User: Which surface of this Campylobacter RNA-binding protein does the nanobody cover?

Target: MIKEFLKQYAMLIAEYPEKVTIEEIQHEDNFVEIIITADKSDTGKLIGRDGRIINAIKTVISAYKSKNKTSYKVNIKALEE

Starting nanobody: QVQLQESGGGSVQPGGSLTLSCAASGYIYNIYEMGWFRQAPGKENEGVAAIKLEGGSTTYADSVKGRFTISRDNAKDTVYLRMNSLKPEDTAIYYCASLEVDEEELSATLYWGQGTQVTVSS

Predicted complex (target, then binder):
Amino acid sequence: MIKEFLKQYAMLIAEYPEKVTIEEIQHEDNFVEIIITADKSDTGKLIGRDGRIINAIKTVISAYKSKNKTSYKVNIKALEE
Amino acid sequence: QVQLQESGGGSVQPGGSLTLSCAASGYIYNIYEMGWFRQAPGKENEGVAAIKLEGGSTTYADSVKGRFTISRDNAKDTVYLRMNSLKPEDTAIYYCASLEVDEEELSATLYWGQGTQVTVSS
């Protein structure tokens, strides 16, 4: 599933992979929200216009044999506080 | 927050042409890339063409190169897929998709349109 792929990508990139956690929230209308929490020093590495999360999303939509088109929002949050 | 509206689908004979449109509305200022995917009955979803809104670089599936052209309106809210030399194997539902990146909120979002049918048959 996309959650598992995104966690693997985040852990591969992170300086502190042991702090990476992931949460999936399913909404109506085929919309899924994914929240990746990581050390603050790692959060900027995960998001960017040519960043790893963009590529992970593209990989998943190319690999899925889904008949329903699911929209995704991926948020990165710092593990502090 | 982004809505995508496809139009321009229909039925044509082999060798014919169609142009699909995808209009984006809502909060569109973070759109990084827009593109077209297609899915025929019983087949996997296939990327067809994409355009990055910054710089305008395009990519195409090998199966459509030379026949299809993706372009966008300078206003950044509509993309087009001009399809020439259509073949029966191009028959599918064509979906518009947009990919947003918000570096301040640390988010990336994928939206899909509703799809428009293209049928190529004799």

Advisor: It covers a hydrophobic helical face, including the target's Ile47, Ile54, Ile57 and Ile61, and the adjoining strand from Ser71 to Ile76. The nanobody's CDR3 loop pairs with that strand, backbone to backbone. Numbering is sequential along each chain, not an antibody scheme. All structures and outcomes here are model predictions, untested by experiment.

User: I'll call the best design so far the template. Replaced residues are the nanobody's, and their partners the target's. Take Glu105→Pro and Ser107→Thr in CDR3, where Glu105 grazes Ile76 and Ser107 rests on Asn75.

Advisor: That is a large predicted loss, with no reliable placement on the target. Proline may restrict the loop just before the strand pairing, though the two effects aren't separated.

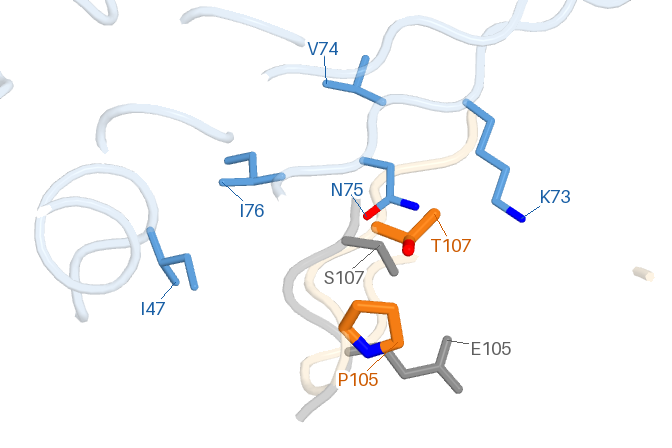
Ser107→Thr and Glu105→Pro near target Asn75 and Ile76, with old side chains gray, new ones orange and target residues blue. Throughout, dashed lines are the polar contacts of just the one model drawn; a bond that most other predictions lack is treated as absent in the text.

User: What about Val101→Asp, Ser107→Leu and Leu110→Gln? Val101 touches Ile54, Ser107 touches Asn75, and Leu110 covers Ile57 and Ile61 while pairing with Tyr72.

Advisor: This candidate is far less likely to bind, by the model, and its position is uncertain. Two hydrophobic contacts turn polar, which plausibly suits the isoleucines poorly.

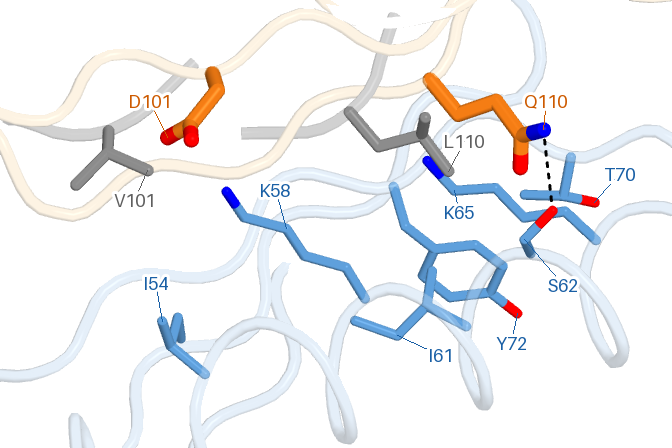
Leu110→Gln and Val101→Asp, with target Ile54, Ile61 and Tyr72.

User: And Leu99→Asp, Leu106→Tyr and Ala108→Leu, all in CDR3? Leu99 meets Ile54, Leu106 lies against Ile47 and Ile76, and the backbones of 106 and 108 pair with Ile76 and Val74.

Advisor: Predicted binding weakens sharply, and no trustworthy arrangement emerges. A charge beside Ile54 or crowding by the larger side chains could be responsible.

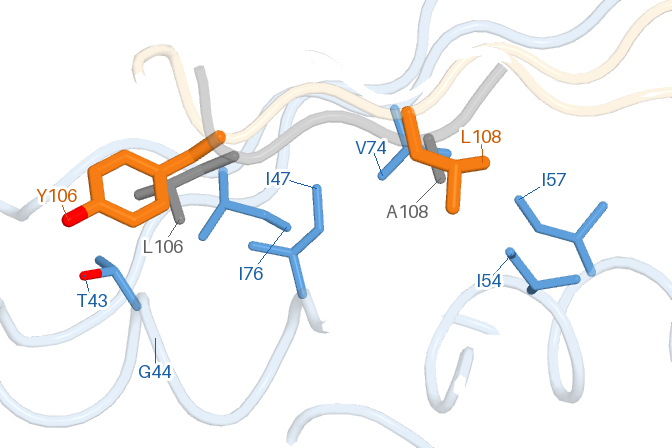
Leu106→Tyr and Ala108→Leu, with target Ile47, Val74 and Ile76.

User: How about Leu99→Ile and Ala108→Val, at those same contacts with Ile54 and Val74?

Advisor: A predicted gain, and this becomes the template. Ile99 stays on Ile54, while Val108 keeps its backbone bond and reaches Ile53, Ile54 and Ile57. Valine probably fills hydrophobic space and favors a strand shape, though Ile99 may contribute too.

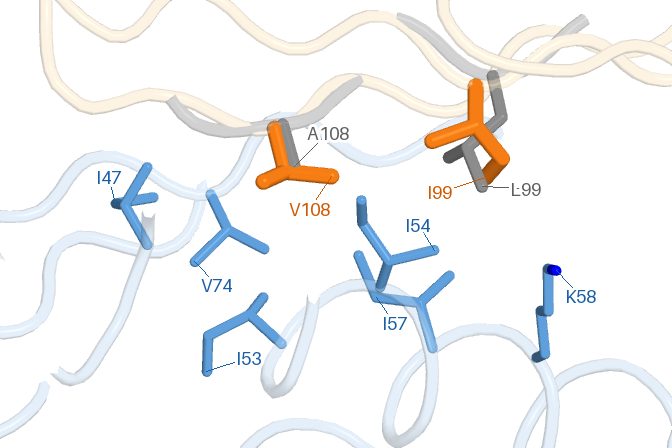
Ala108→Val and Leu99→Ile, with target Ile53, Ile54, Ile57 and Val74.

User: Consider Ile99→Val, Ser107→Arg and Val108→Leu. The old residues touch Ile54, Asn75 and those three isoleucines, respectively.

Advisor: The model makes binding much less likely and cannot settle on a complex. Both candidates with Leu108 fare badly, hinting at a poor fit, but each has other replacements.

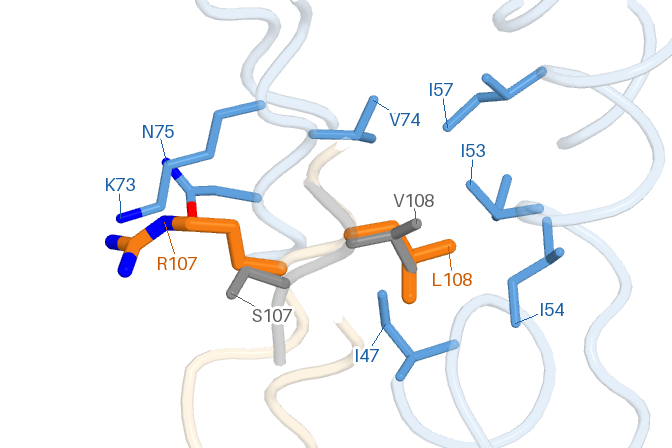
Val108→Leu and Ser107→Arg, overlaid on the template's pose, with target Ile54, Lys73 and Asn75.

User: What of Thr58→Ile in CDR2, which has no stable partner, with Ser107→Thr beside Asn75?

Advisor: The prediction is essentially unchanged, so the template stays. Thr107 adds Lys73 and Val108 reaches Ile47, but Glu105 loses a salt bridge to Lys73, perhaps an even trade. Threonine's tolerance here points to proline as the earlier problem.

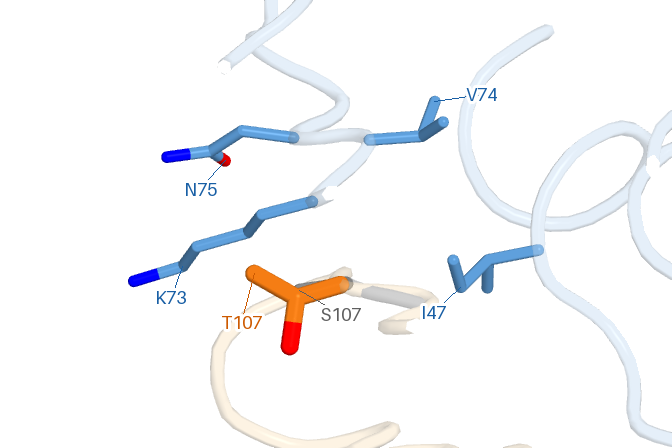
Ser107→Thr, with target Lys73 and Asn75.

User: Suppose Ser107→Ala, at Asn75, accompanies Val108→Ile, among Ile53, Ile54 and Ile57.

Advisor: Predicted binding holds level, and neither is kept. Ala107 only skims the strand, Ile108 exchanges Ile57 for Ile47, and the Glu105 salt bridge and Leu110's contact with Ile57 disappear. Packing seems rearranged more than increased.

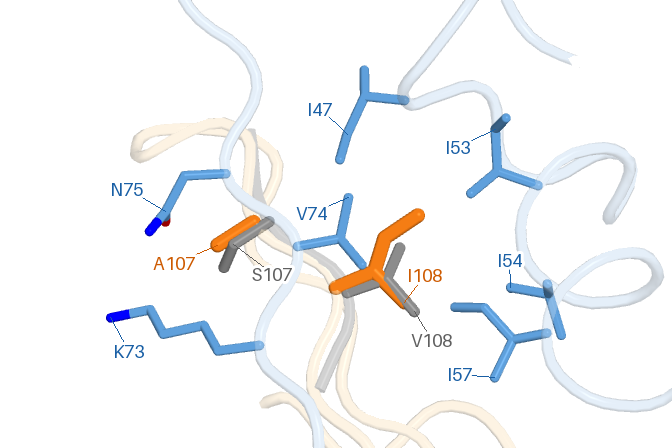
Val108→Ile and Ser107→Ala, with target Ile47, Ile57 and Asn75.

User: And Ser107→Thr with Leu110→Phe? Ser107 sits on Asn75, and Leu110 on Ile57 and Ile61.

Advisor: The pair is predicted to strengthen binding and joins the template. Phe110 keeps leucine's partners, Thr107 adds Lys73, and the nanobody's framework gains hydrogen bonds to target Ser66, Lys69 and Ser71, although Glu105's salt bridge goes. Since Thr107 appeared in a neutral candidate, the broad ring covering the isoleucines is the likelier cause.

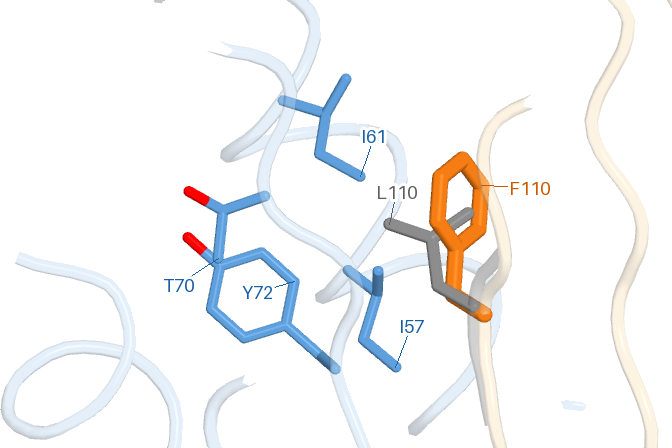
Leu110→Phe, with target Ile57, Ile61 and Tyr72.

User: What happens with Leu106→Arg and Phe110→Ile? Leu106 contacts Ile47 and Ile76, and Phe110 contacts Ile57 and Ile61.

Advisor: A steep predicted loss. Arg106 hydrogen-bonds to Ile76 but leaves Ile47. Ile110 retains both isoleucines, yet framework bonds to target Lys65, Ser66 and Lys69 vanish. Reduced hydrophobic cover at either position may be the cost.

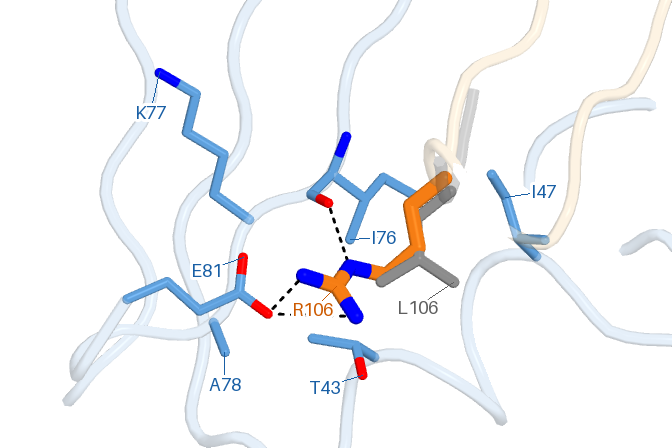
Leu106→Arg, with target Thr43, Ile47 and Ile76.

User: Take Ile31→Leu in CDR1, Ser57→Ala in CDR2 and Tyr111→Arg in CDR3. The first two lack lasting contacts, and Tyr111 brushes target Phe31 and Ser71.

Advisor: By the model this is more likely to bind, and all three carry forward. Leu31 and Ala57 still have no partners, Arg111 merely grazes Ser71, and Thr109 loses Lys73. The contacts don't explain the gain.

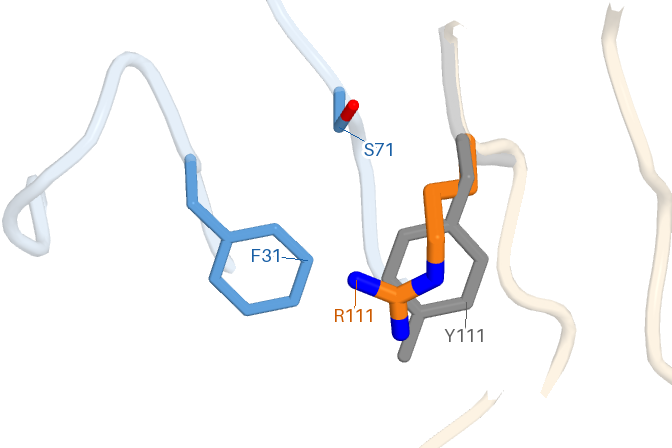
Tyr111→Arg, with target Phe31 and Ser71.

User: How do Tyr32→Gly and Leu106→Lys fare? Tyr32, in CDR1, hydrogen-bonds to Arg49's backbone and leans on Arg49 and Ile54. Leu106 lies on Ile47 and Ile76.

Advisor: They are predicted to weaken binding greatly. Gly32 makes no stable contact, and Lys106 trades Ile47 for Thr43. Losing the tyrosine's ring and hydroxyl could matter, but so could adding a charge.

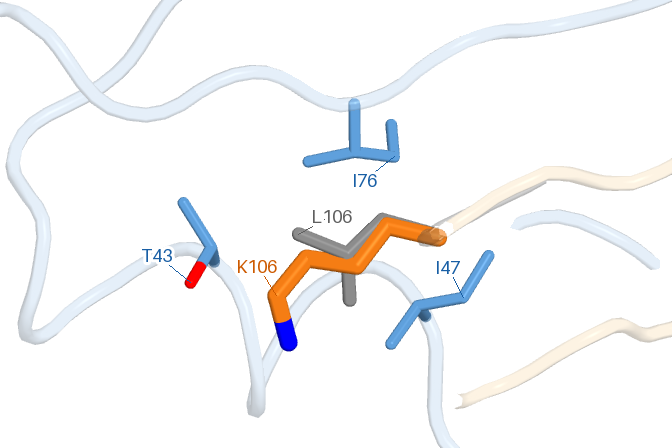
Leu106→Lys, with target Thr43, Ile47 and Ile76.

User: What about Val108→Ala with Phe110→Leu? Val108 now touches Ile53, and Phe110 still covers Ile57 and Ile61.

Advisor: Binding becomes far less likely, by the model. Ala108 meets Ile47 and Ile54, Leu110 keeps the ring's partners, and framework contacts shift around target Ala63 to Lys65. Two smaller side chains may fill the interface less snugly.

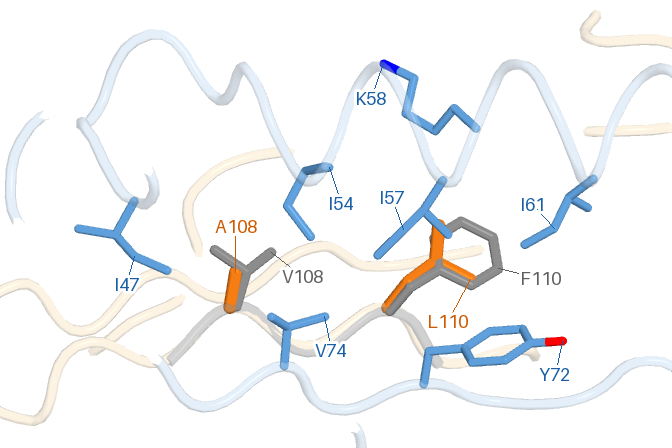
Val108→Ala and Phe110→Leu, with target Ile54, Ile57 and Ile61.

User: And Glu103→Pro, Val108→Thr and Phe110→Arg? Glu103 rests against Arg49, Val108 against Ile53, and Phe110 against Ile57 and Ile61.

Advisor: The predicted loss is severe, leaving no dependable complex to inspect. Putting polar and charged groups among isoleucines is a plausible cause, as is proline's constraint on the loop.

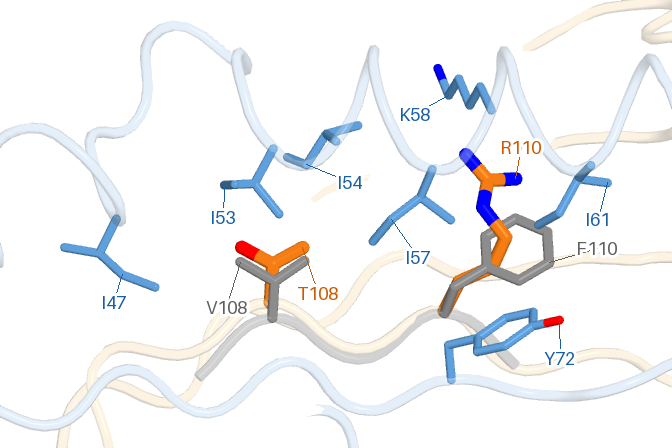
Val108→Thr and Phe110→Arg, overlaid on the template's pose, with target Ile53, Ile57 and Ile61.

User: Consider Leu53→Trp, at a CDR2 position with no regular partner, plus Val108→Ala beside the target's Ile53.

Advisor: The model sees little difference, and the template stands. Trp53 finds no partner, while Ala108 touches Ile54 and still pairs with Val74. Alanine seems tolerable here, suggesting that removing Phe110 drove the loss with Val108→Ala and Phe110→Leu.

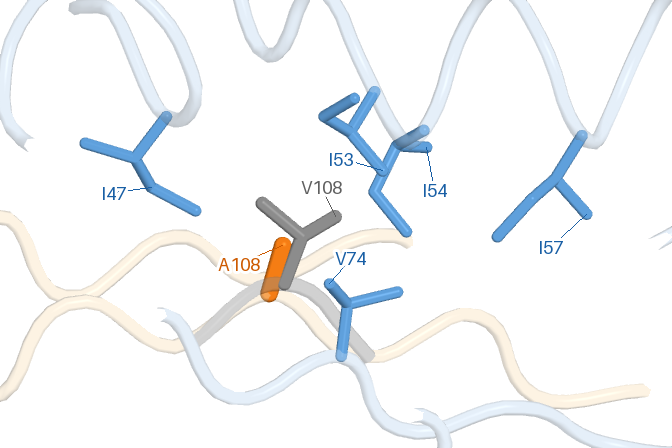
Val108→Ala, with target Ile53, Ile54 and Val74.

User: What of Asp102→Ala and Glu105→Asp in CDR3? Asp102 skims Ile47, and Glu105 skims Asn75 and Ile76.

Advisor: There is no clear predicted gain or loss, so neither is adopted. Both positions lose their faint contacts, and Thr107 switches from packing on Asn75 to hydrogen-bonding with it. These side chains probably contribute little.

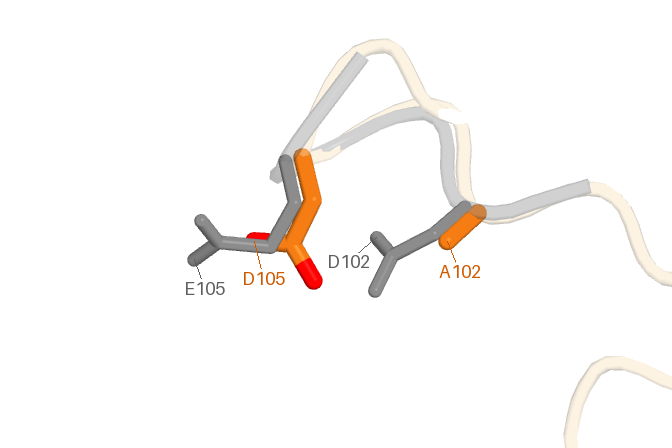
Glu105→Asp and Asp102→Ala, with no target residue near enough to draw.

User: How about Tyr32→Met with Leu106→Ser? Tyr32 engages Arg49 and Ile54, and Leu106 engages Ile47 and Ile76.

Advisor: This weakens predicted binding. Met32 has no steady partner, and Ser106 keeps Ile76 but not Ile47. Both give up packing, so either could be responsible.

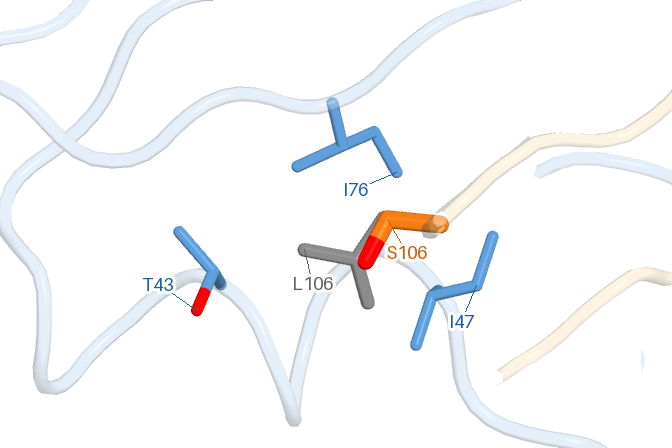
Leu106→Ser, with target Ile47 and Ile76.

User: Suppose Asp102→Ser, Thr109→Pro and Arg111→Leu. All touch lightly: Asp102 at Ile47, Thr109 at Tyr72 and Lys73, and Arg111 at Ser71.

Advisor: That brings a large predicted loss, with the nanobody's placement unresolved. Proline is the main suspect, since it could distort the paired strand between 108 and 110.

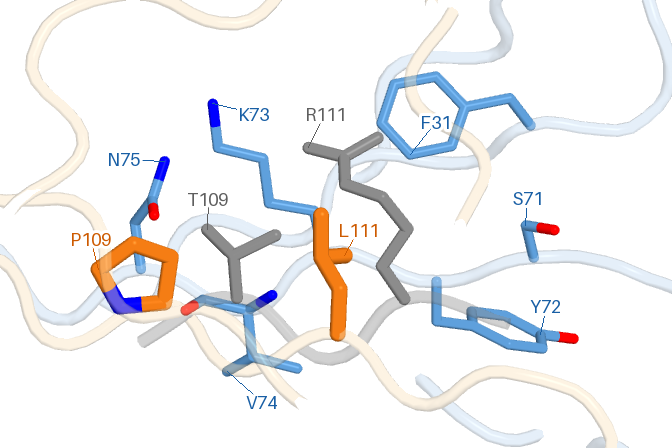
Thr109→Pro and Arg111→Leu, with target Ser71 through Asn75.

User: And Val101→Arg with Leu106→Lys? Val101 now only brushes Ile54, while Leu106 sits on Ile47 and Ile76.

Advisor: This candidate is more likely to bind, by the model, and becomes the template. Arg101 hydrogen-bonds to the backbones of Ile47 and Gly48. Lys106 touches Thr43, Ile47 and Ile76, presumably through its hydrocarbon stem, though Tyr32 stops packing on Arg49. Neither replacement is isolated, but lysine's acceptance suggests that Tyr32→Gly caused much of the earlier loss.

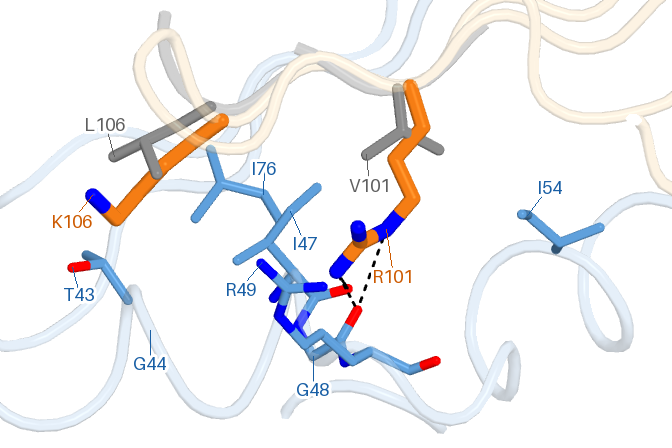
Leu106→Lys and Val101→Arg, with target Thr43, Ile47, Gly48 and Ile76.

User: Which design is best overall?

Advisor: That last candidate, which has a confidently modelled interface and is predicted to be far more likely to bind than the start. It carries Ile31→Leu, Ser57→Ala, Leu99→Ile, Val101→Arg, Leu106→Lys, Ser107→Thr, Ala108→Val, Leu110→Phe and Tyr111→Arg.

Final nanobody: QVQLQESGGGSVQPGGSLTLSCAASGYIYNLYEMGWFRQAPGKENEGVAAIKLEGGATTYADSVKGRFTISRDNAKDTVYLRMNSLKPEDTAIYYCASIERDEEEKTVTFRWGQGTQVTVSS

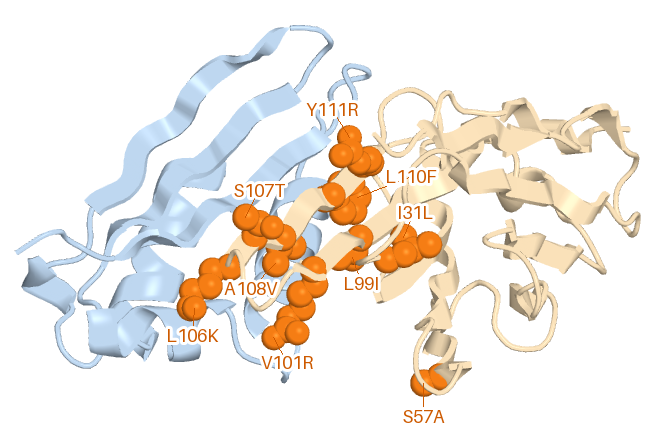
The final complex, with the target pale blue, the nanobody pale orange and side chains differing from the start as orange spheres.

User: So what does this target want from a binder?

Advisor: The predictions favor a CDR3 strand whose positions 106, 108 and 110 pair with target Ile76, Val74 and Tyr72. They prefer phenylalanine at 110 over Ile57 and Ile61, a compact hydrophobic residue such as valine at 108, and leucine or lysine at 106, reaching Ile47. Isoleucine at 99 and tyrosine at 32 cover Ile54, threonine suits 107, and arginine at 101 can bond to the target's backbone.

Around this core, the nanobody's Glu33 and Glu103 form salt bridges with target Lys58 and Arg49, and its Phe37 and Trp112 cover Ile61, though these roles are mostly unprobed.

Going by combined replacements, the predictions disfavor proline in or near the pairing strand, aspartate at 99 or 101, polar or smaller residues at 110, leucine at 108, and removing Tyr32.